The target is a bacterial bleomycin resistance protein. The site on it is a patch of strands and loops that mixes aromatic and charged side chains.

Target sequence: MSLPKQRVIPALRITDDAVSKAYYVEKLGFSVEWEHRFEPHFPVFMSIHRDGMQIYLTQHKGDCEPGGLVHFVVEDVAALYEELQERGAFVCEAPNDELGFLCMTVQDPDGNKLRFMEPSPNHLSGN

Starting antibody Fv: VH: QVQLVQSGAEVKKPGSSVKVSCKASGGSFSDTVNHWVRQAPGQGLEYLGYIYAGDDMENYNEKFKGRVTITADKSTSTAYMELSSLRSEDTAVYYCARTNVFPLAGPGFYWGQGTMVTVSS VL: DVVMTQSPLSLPVTLGQPASISCRSSQSLVDSNGETYLYWFQQRPGQSPRRLIYKASNRFSGVPDRFSGSGSGTDFTLKISRVEAEDVGVYYCMQTMGSPYTFGQGTKLEIK

Backbone model:
């Protein structure tokens, strides 16, 4: 059995589990891999993923504060932007080509930011 | 290996208060729930309440309305249970227990050795 | 309060034979995600309680596989497939679905 490659799984703080789960699934196209609650009234902790991108969402105040930031390197920011706009996501910064990357920023209900970026075609096409 | 060590036995008069401590030798305090349970001589277990200090969550059995206070000191990994307005029926062994909310580990549920509190007039 | 009722309260068992302890709750212990909030504990004579089972059917690390938990809703069972001398003690179920958390009365297991 081979060991997996080392990787990072970032966590973002959420407050309302039903609102956030609905947002990430419906508006951002993530799937819930699993969710965990120690006891019925305790904070939830969940793993969500799409297209090889995995993050944790946590209601536990001791894990982190709201307003986190995660970057994702993706294949096609423009295509993702069109998808997320159609889904009704809050794109707080539309795709912009600066510093060698095409980036957009999406915000969740708790003010966490997800930045999706790819190497800028302008910088890649330089001959 | 988690070990919970409680403060020593106490003899109290009716109307006074007792404060029992529970200290862990290891592990993260912020991921733990500290429970308090008592057992009167020859009787079953009775739940008092918990503190989850990492989230500022507390819960108390209303049977003890206003008489029980559970606190935590993160710097020493120590939880406390204080029971006020003591009565003879509060004579019991008081246990602390500690569980872990971390989703990739089992819940833990380790118990302290117990603290005998005797209330006599 | 959620009332937890154990039966039997006293259980004499011959060494090597199976034992079964019932626990019934006054209301469902299953949440909307299908998780069940029931623990089993063992208290040997003169000792603190010790963990056996969580979420009705999961053994804690270090608990022998002769112990098993089952049930759903309001009816739960702890089984010991082959009772050993060290199994003597009082067994408690505990619910954490509703506040306050509550224990059953205990079942005293004895070797006859």
């Amino acid at each position: 059995m081979s060991l997996p490659k080392q990787r990072v799984i970032p966590a973002l703080r959420i407050t309302d589990d039903a609102v956030s789960k609905a947002y990430y699934v419906e508006k951002l196209g993530f799937s819930v891999e699993w969710e965990h609650r120690f006891e019925p009234h305790f904070p939830v902790f969940m793993s969500i993923h799409r297209d090889g991108m995995q993050i944790y969402l946590t209601q536990h105040k001791g894990d982190c504060e709201p307003g986190g930031l995660v970057h994702f390197v993706v294949e096609d920011v423009a295509a993702l932007y069109e998808e997320l706009q159609e889904r009704g996501a809050f794109v707080c910064e539309a795709p912009n080509d600066e510093l060698g990357f095409l980036c957009m920023t999406v915000q969740d209900p708790d003010g966490n930011k997800l930045r999706f970026m790819e190497p800028s075609p302008n910088h890649l096409s330089g001959n | 290996q988690v070990q919970l060590v409680q403060s020593g036995a106490e003899v109290k008069k009716p109307g006074s208060s007792v404060k029992v401590s529970c200290k862990a030798s290891g592990g993260s305090f912020s991921d733990t729930v500290n429970h308090w349970v008592r057992q009167a001589p020859g009787q079953g277990l009775e739940y008092l309440g918990y503190i989850y200090a990492g989230d500022d969550m507390e819960n108390y059995n209303e049977k003890f309305k206003g008489r029980v206070t559970i606190t935590a000191d993160k710097s020493t990994s120590t939880a406390y249970m204080e029971l006020s307005s003591l009565r003879s029926e509060d004579t019991a062994v008081y246990y602390c227990a500690r569980t872990n909310v971390f989703p990739l580990a089992g819940p833990g549920f380790y118990w302290g050795q117990g603290t005998m509190v005797t209330v006599s007039s | 309060d959620v009332v937890m009722t154990q039966s039997p309260l006293s259980l004499p068992v011959t060494l090597g034979q199976p034992a079964s302890i019932s626990c019934r709750s006054s209301q469902s212990l299953v949440d909307s995600n299908g998780e069940t909030y029931l623990y089993w504990f063992q208290q040997r004579p003169g000792q603190s309680p010790r963990r056996l089972i969580y979420k009705a059917s999961n053994r804690f690390s270090g608990v022998p596989d002769r112990f098993s938990g089952s049930g759903s809703g309001t009816d739960f069972t702890l089984k010991i497939s082959r009772v050993e001398a060290e199994d003597v003690g009082v067994y408690y179920c505990m619910q954490t679905m509703g506040s306050p958390y509550t224990f059953g009365q205990g079942t005293k297991l004895e070797i006859k």

Antibody residues are marked HC (heavy chain) or LC (light chain) and numbered sequentially along each chain; unmarked residues are the target's. All structures and binding outcomes here were computed, and none was measured.

The first mutant changed HC tyrosine 52 to arginine and LC tyrosine 37 to phenylalanine. The former touched Phe42 and Pro43 and hydrogen-bonded to His60; the latter lay against Glu39 and Pro40. Predicted binding was far weaker than at the start. No reliable pose emerged, though losing the HC tyrosine's contacts may have mattered.

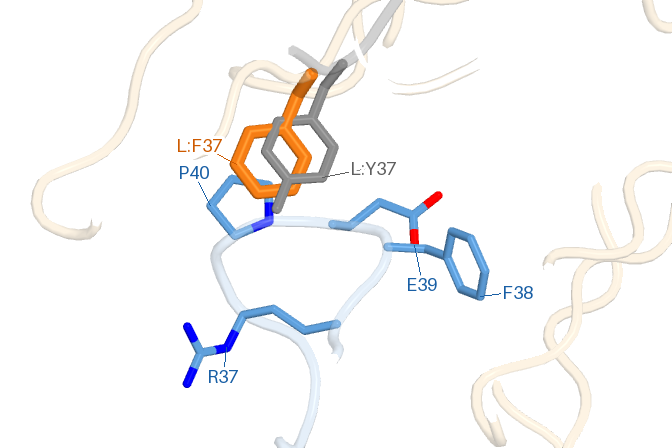
LC tyrosine 37 to phenylalanine near Glu39 and Pro40, with the old side chain gray, the new one orange and target residues blue. Each close-up shows one of several predicted models, with close polar atoms joined by dashes; the text goes by what most predictions agree on, which may be fewer bonds.

Next, again from the start, came HC tyrosine 50 to serine, HC aspartate 55 to isoleucine and HC proline 107 to isoleucine. The tyrosine touched Phe42, the proline touched Phe38, and the aspartate hydrogen-bonded to the backbone of Lys61 and Gly62. The modelled interaction got much weaker. The pose was uncertain, but isoleucine's side chain cannot form those bonds.

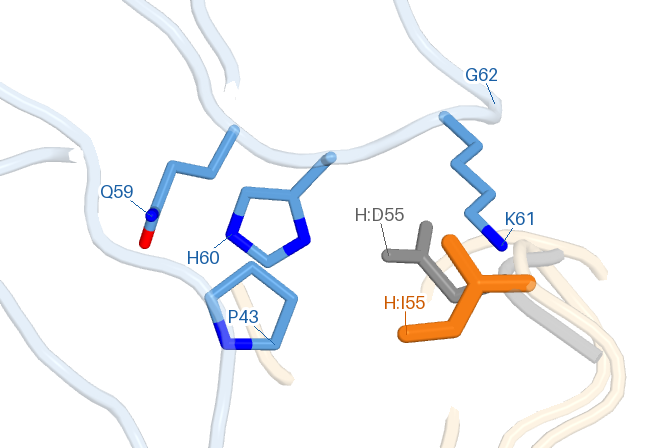
HC aspartate 55 to isoleucine, overlaid on the earlier pose near Lys61 and Gly62.

HC proline 103 to alanine and LC tyrosine 37 to leucine altered the proline's contact with Trp34, His36 and Phe45, and the tyrosine's with Glu39 and Pro40. The pair was predicted to be tolerated, without gain, and was dropped. Of those contacts only Pro40 remained, but HC Phe102 reached His36 and His60, and LC Tyr101 bonded to Glu39, perhaps compensating.

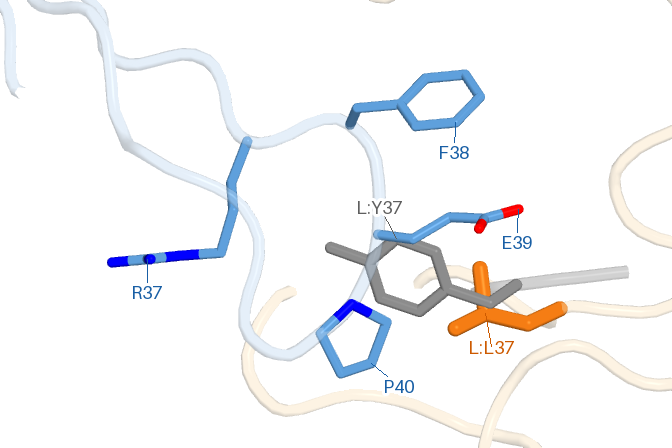
LC tyrosine 37 to leucine beside Glu39 and Pro40.

HC phenylalanine 102 to lysine, at a CDR-H3 position without stable contact, was paired with LC tyrosine 37 to histidine, against Glu39 and Pro40. Predicted binding was stronger, making this the running best. The lysine lay against Phe45 and His60 and formed a salt bridge with Asp63, while the histidine kept its predecessor's contacts and hydrogen-bonded to Glu39. Giving either acidic residue a polar partner could explain the gain.

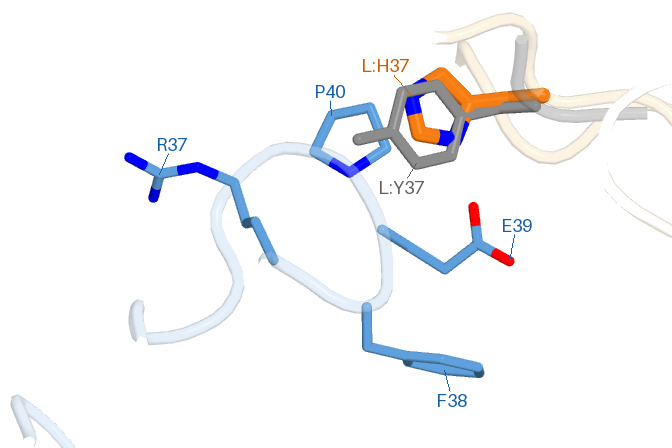
LC tyrosine 37 to histidine beside Glu39 and Pro40.

On that background came HC aspartate 55 to arginine, HC methionine 57 to phenylalanine and LC tyrosine 39 to threonine. The originals respectively bonded to the Lys61 and Gly62 backbone, touched Phe42 and Pro43, and bonded to Glu39. The set was predicted to be severely damaging. Without a dependable pose, broken hydrogen bonds are only a possible cause.

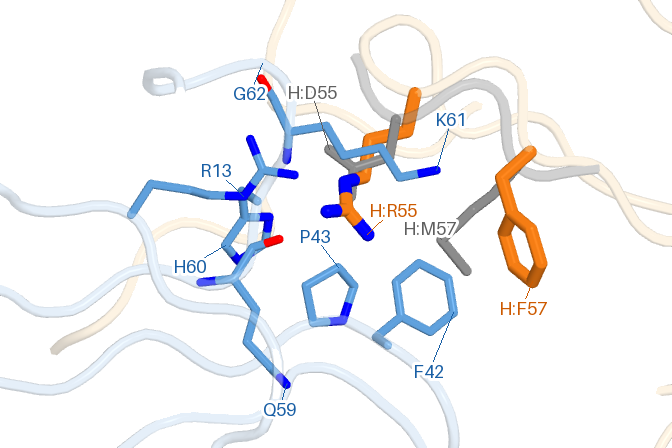
HC aspartate 55 to arginine and HC methionine 57 to phenylalanine, overlaid on the earlier pose near Phe42, Pro43 and Lys61.

HC asparagine 100 to glycine changed a residue grazing Phe38, while HC lysine 102 to phenylalanine reverted Asp63's partner. The modelled interaction got weaker. Glycine still grazed Phe38, but phenylalanine kept only Phe45, and hydrogen bonds to Gly62 and His36 disappeared elsewhere. This suggests the lysine was useful, without isolating it.

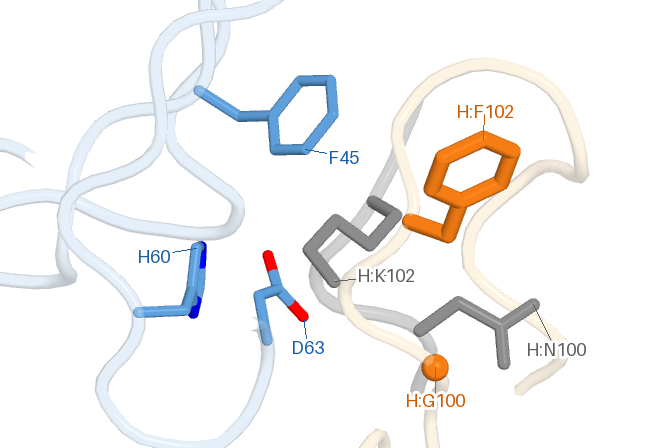
HC lysine 102 to phenylalanine and HC asparagine 100 to glycine, with Phe45, His60 and Asp63.

Another mutant combined HC methionine 57 to tyrosine (against Phe42 and Pro43), HC proline 103 to serine (against Trp34 and His36) and LC histidine 37 to leucine (bonded to Glu39). Predicted binding fell below the running best. The tyrosine made no lasting contact, serine only brushed His36, and leucine kept just Pro40, so all three may have contributed.

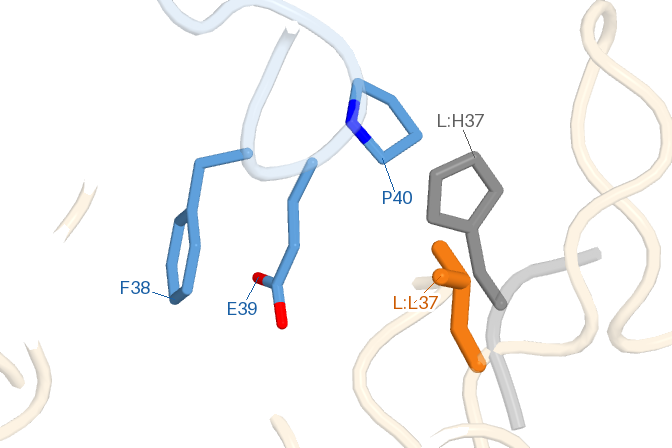
LC histidine 37 to leucine near Glu39 and Pro40.

HC asparagine 100 to tryptophan and LC asparagine 33 to alanine replaced peripheral residues, one skimming Phe38, the other Glu35 and Arg37. The modelled interaction held about level, and the running best stayed. Tryptophan still only skimmed Phe38 and alanine made no stable contact, so apparently little was at stake.

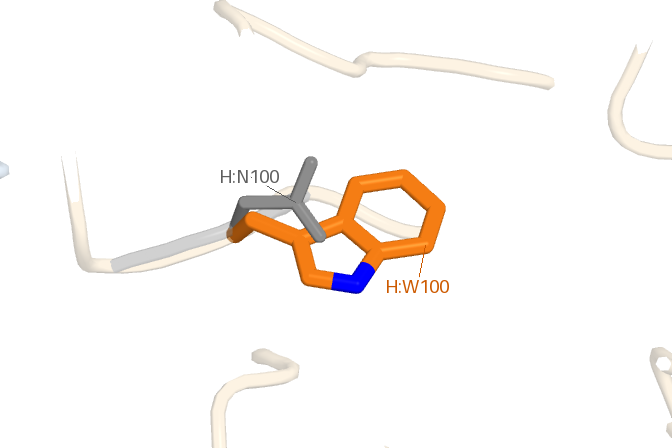
HC asparagine 100 to tryptophan, with no target residue close enough to draw.

HC tyrosine 50 to leucine, against Phe42, came with HC valine 101 to tyrosine, among Phe38, Phe42 and His60, and LC lysine 55 to tyrosine, previously without stable contact. Predicted binding was far weaker. Leucine retained Phe42 and LC Tyr55 bonded to Phe38's backbone, but HC Tyr101 lost Phe42 and valine's backbone hydrogen bond to His36. A large ring may fit poorly among these aromatics.

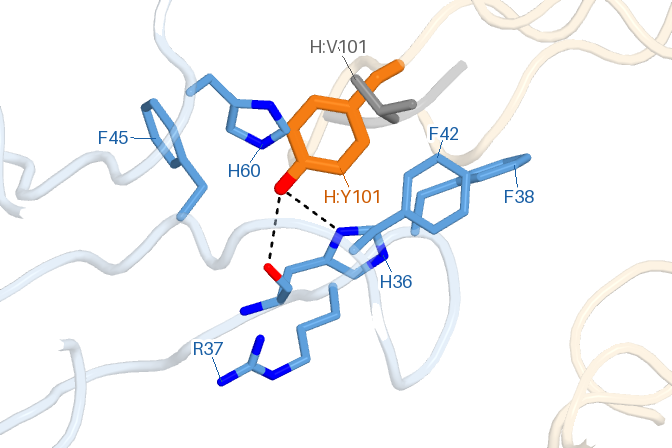
HC valine 101 to tyrosine among His36, Phe38, Phe42 and His60.

Then came HC tyrosine 52 to alanine, HC glycine 54 to arginine and LC tyrosine 39 to glutamate, replacing hydrogen-bond partners of His60, Gly62 and Glu39 respectively. These were predicted to be very damaging. No trustworthy pose resulted; losing the ring against Phe42 and placing an acid near Glu39 are plausible liabilities.

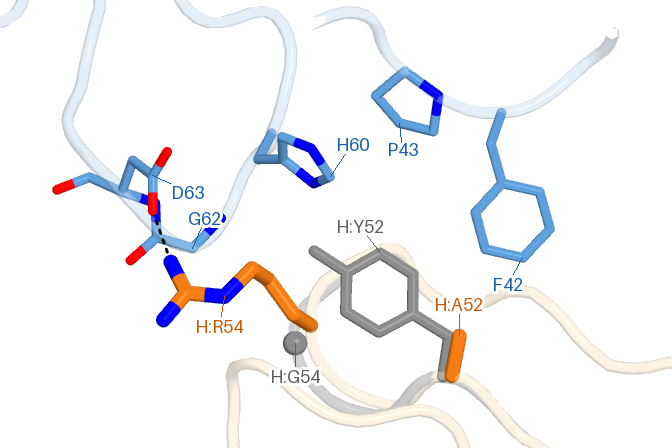
HC glycine 54 to arginine and HC tyrosine 52 to alanine near Phe42, His60 and Gly62.

HC aspartate 55 to glutamate lengthened the side chain bonded to Lys61 and Gly62, alongside HC lysine 102 to phenylalanine, at the Asp63 salt bridge, and LC glycine 98 to lysine, which had no regular partner. The modelled interaction got far weaker. The pose was unresolved, but phenylalanine cannot form a salt bridge, and glutamate may overreach.

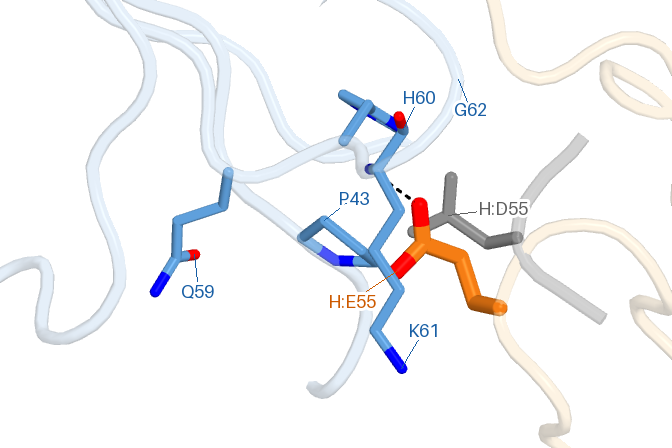
HC aspartate 55 to glutamate near His60, Lys61 and Gly62.

HC valine 33 to phenylalanine (touching Phe38 and Phe42) accompanied HC histidine 35 to valine (grazing Phe38) and LC histidine 37 to tyrosine (bonded to Glu39). Predicted binding was weaker. Both new rings touched Phe38, while HC Val35 made no lasting contact. The lost bond to Glu39, or HC Val101's separation from His36 and Phe38, may have outweighed the added packing.

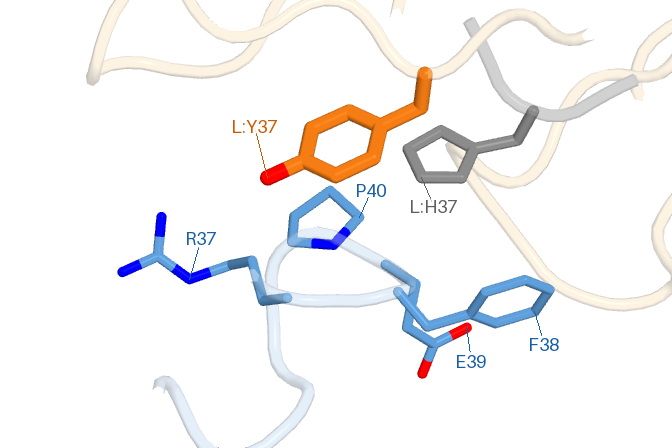
LC histidine 37 to tyrosine beside Phe38, Glu39 and Pro40.

The next mutations were HC aspartate 55 to asparagine, beside His60 and Lys61; HC valine 101 to lysine, among Phe38, Phe42 and His60; and HC proline 103 to tyrosine, against Trp34 and His36. Together they were predicted to be damaging. Asparagine bonded to the Gln59 and Lys61 backbone, and the new lysine paired with Asp63. However, the tyrosine found no stable partner and HC Lys102 left Phae45 and His60, so lost packing probably outweighed that salt bridge.

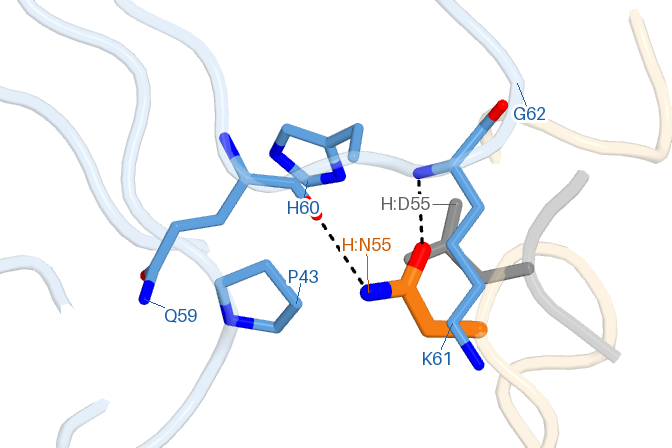
HC aspartate 55 to asparagine near Gln59 and Lys61.

HC leucine 104 to phenylalanine, LC asparagine 33 to lysine and LC serine 99 to leucine changed the interface's rim. The old leucine grazed Tyr56, asparagine grazed Glu35 and Arg37, and serine had no consistent contact. The modelled interaction got stronger, and all three entered the running best. HC Phe104 lay against Trp34 and Tyr56, LC Lys33 formed a salt bridge with Glu35, and LC Leu99 reached His41. These matches apparently outweighed lost hydrogen bonds to Gly62.

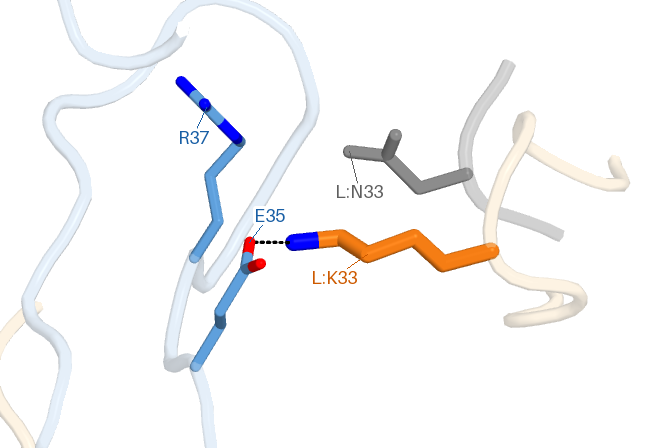
LC asparagine 33 to lysine with Glu35 and Arg37.

HC valine 33 to alanine, against Phe42, joined LC threonine 96 to serine, bonded to Glu39, and LC glycine 98 to histidine, without a stable partner. The combination was predicted to be advantageous and became the running best. The smaller residues kept their contacts and histidine gained none, leaving the improvement unexplained.

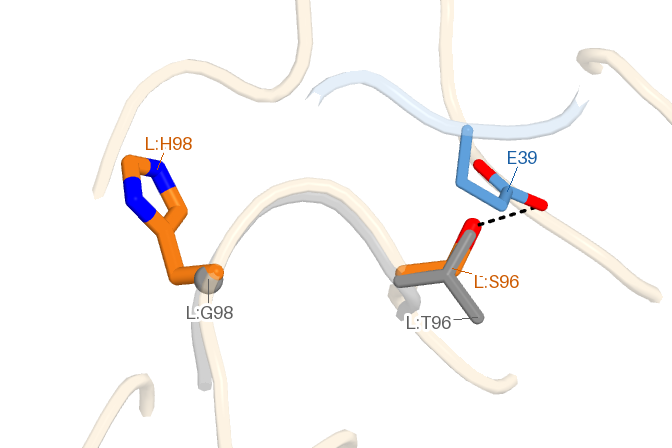
LC threonine 96 to serine and LC glycine 98 to histidine, with Glu39.

HC tyrosine 52 to arginine returned, with HC glycine 54 to asparagine. The tyrosine touched Phe42, Pro43 and His60, while glycine now only brushed Lys61 and Gly62. Predicted binding was much weaker. Asparagine made only glancing contact, arginine kept Phe42 and Pro43 but lost His60, and HC Asp55 lost its bond to Lys61. Every mutant replacing this tyrosine fared badly, suggesting it matters, although it never changed alone.

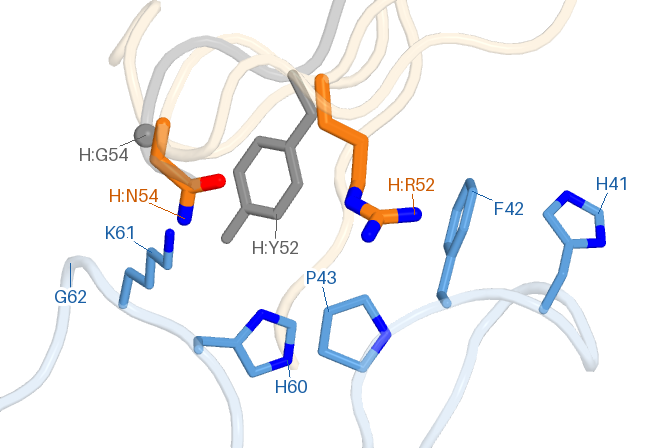
HC tyrosine 52 to arginine and HC glycine 54 to asparagine near Phe42, Pro43 and His60.

The best design overall carried HC Ala33, HC Lys102 and HC Phe104 with LC Lys33, LC His37, LC Ser96, LC His98 and LC Leu99. Its interface was modelled with confidence, and its predicted binding was far stronger than the start's.

Final design: VH: QVQLVQSGAEVKKPGSSVKVSCKASGGSFSDTANHWVRQAPGQGLEYLGYIYAGDDMENYNEKFKGRVTITADKSTSTAYMELSSLRSEDTAVYYCARTNVKPFAGPGFYWGQGTMVTVSS VL: DVVMTQSPLSLPVTLGQPASISCRSSQSLVDSKGETHLYWFQQRPGQSPRRLIYKASNRFSGVPDRFSGSGSGTDFTLKISRVEAEDVGVYYCMQSMHLPYTFGQGTKLEIK

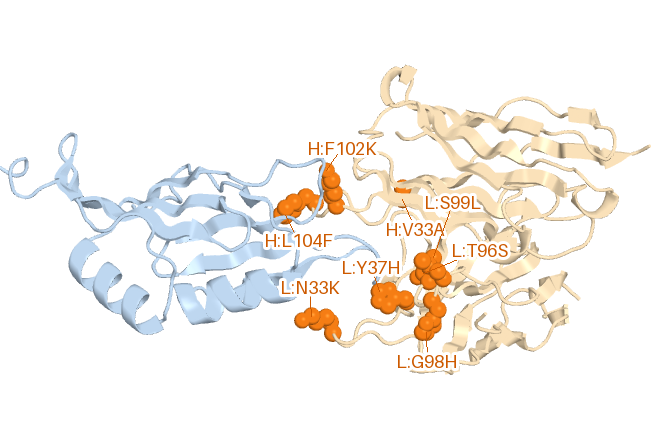
The final complex, with the target pale blue, the antibody pale orange and mutated side chains as orange spheres.

The predictions favor a binder that covers Phe38, Phe42 and Pro43 with aromatic and nonpolar side chains: HC Tyr50, HC Tyr52, HC Met57 and a compact HC Val101. Around that core, they favor a short acid at HC 55 for the Lys61 backbone, hydrogen-bond donors at LC 37, LC 39 and LC 96 for Glu39, and lysines at HC 102 and LC 33 for Asp63 and Glu35. At the rim, HC Pro103 and HC Phe104 suit the patch around Trp34, and LC Leu99 suits His41. Because mutations came in groups, each preference is an inference, but the predictions argue against replacing HC Tyr52 or HC Asp55, enlarging HC Val101, or stripping Glu39 of its partners.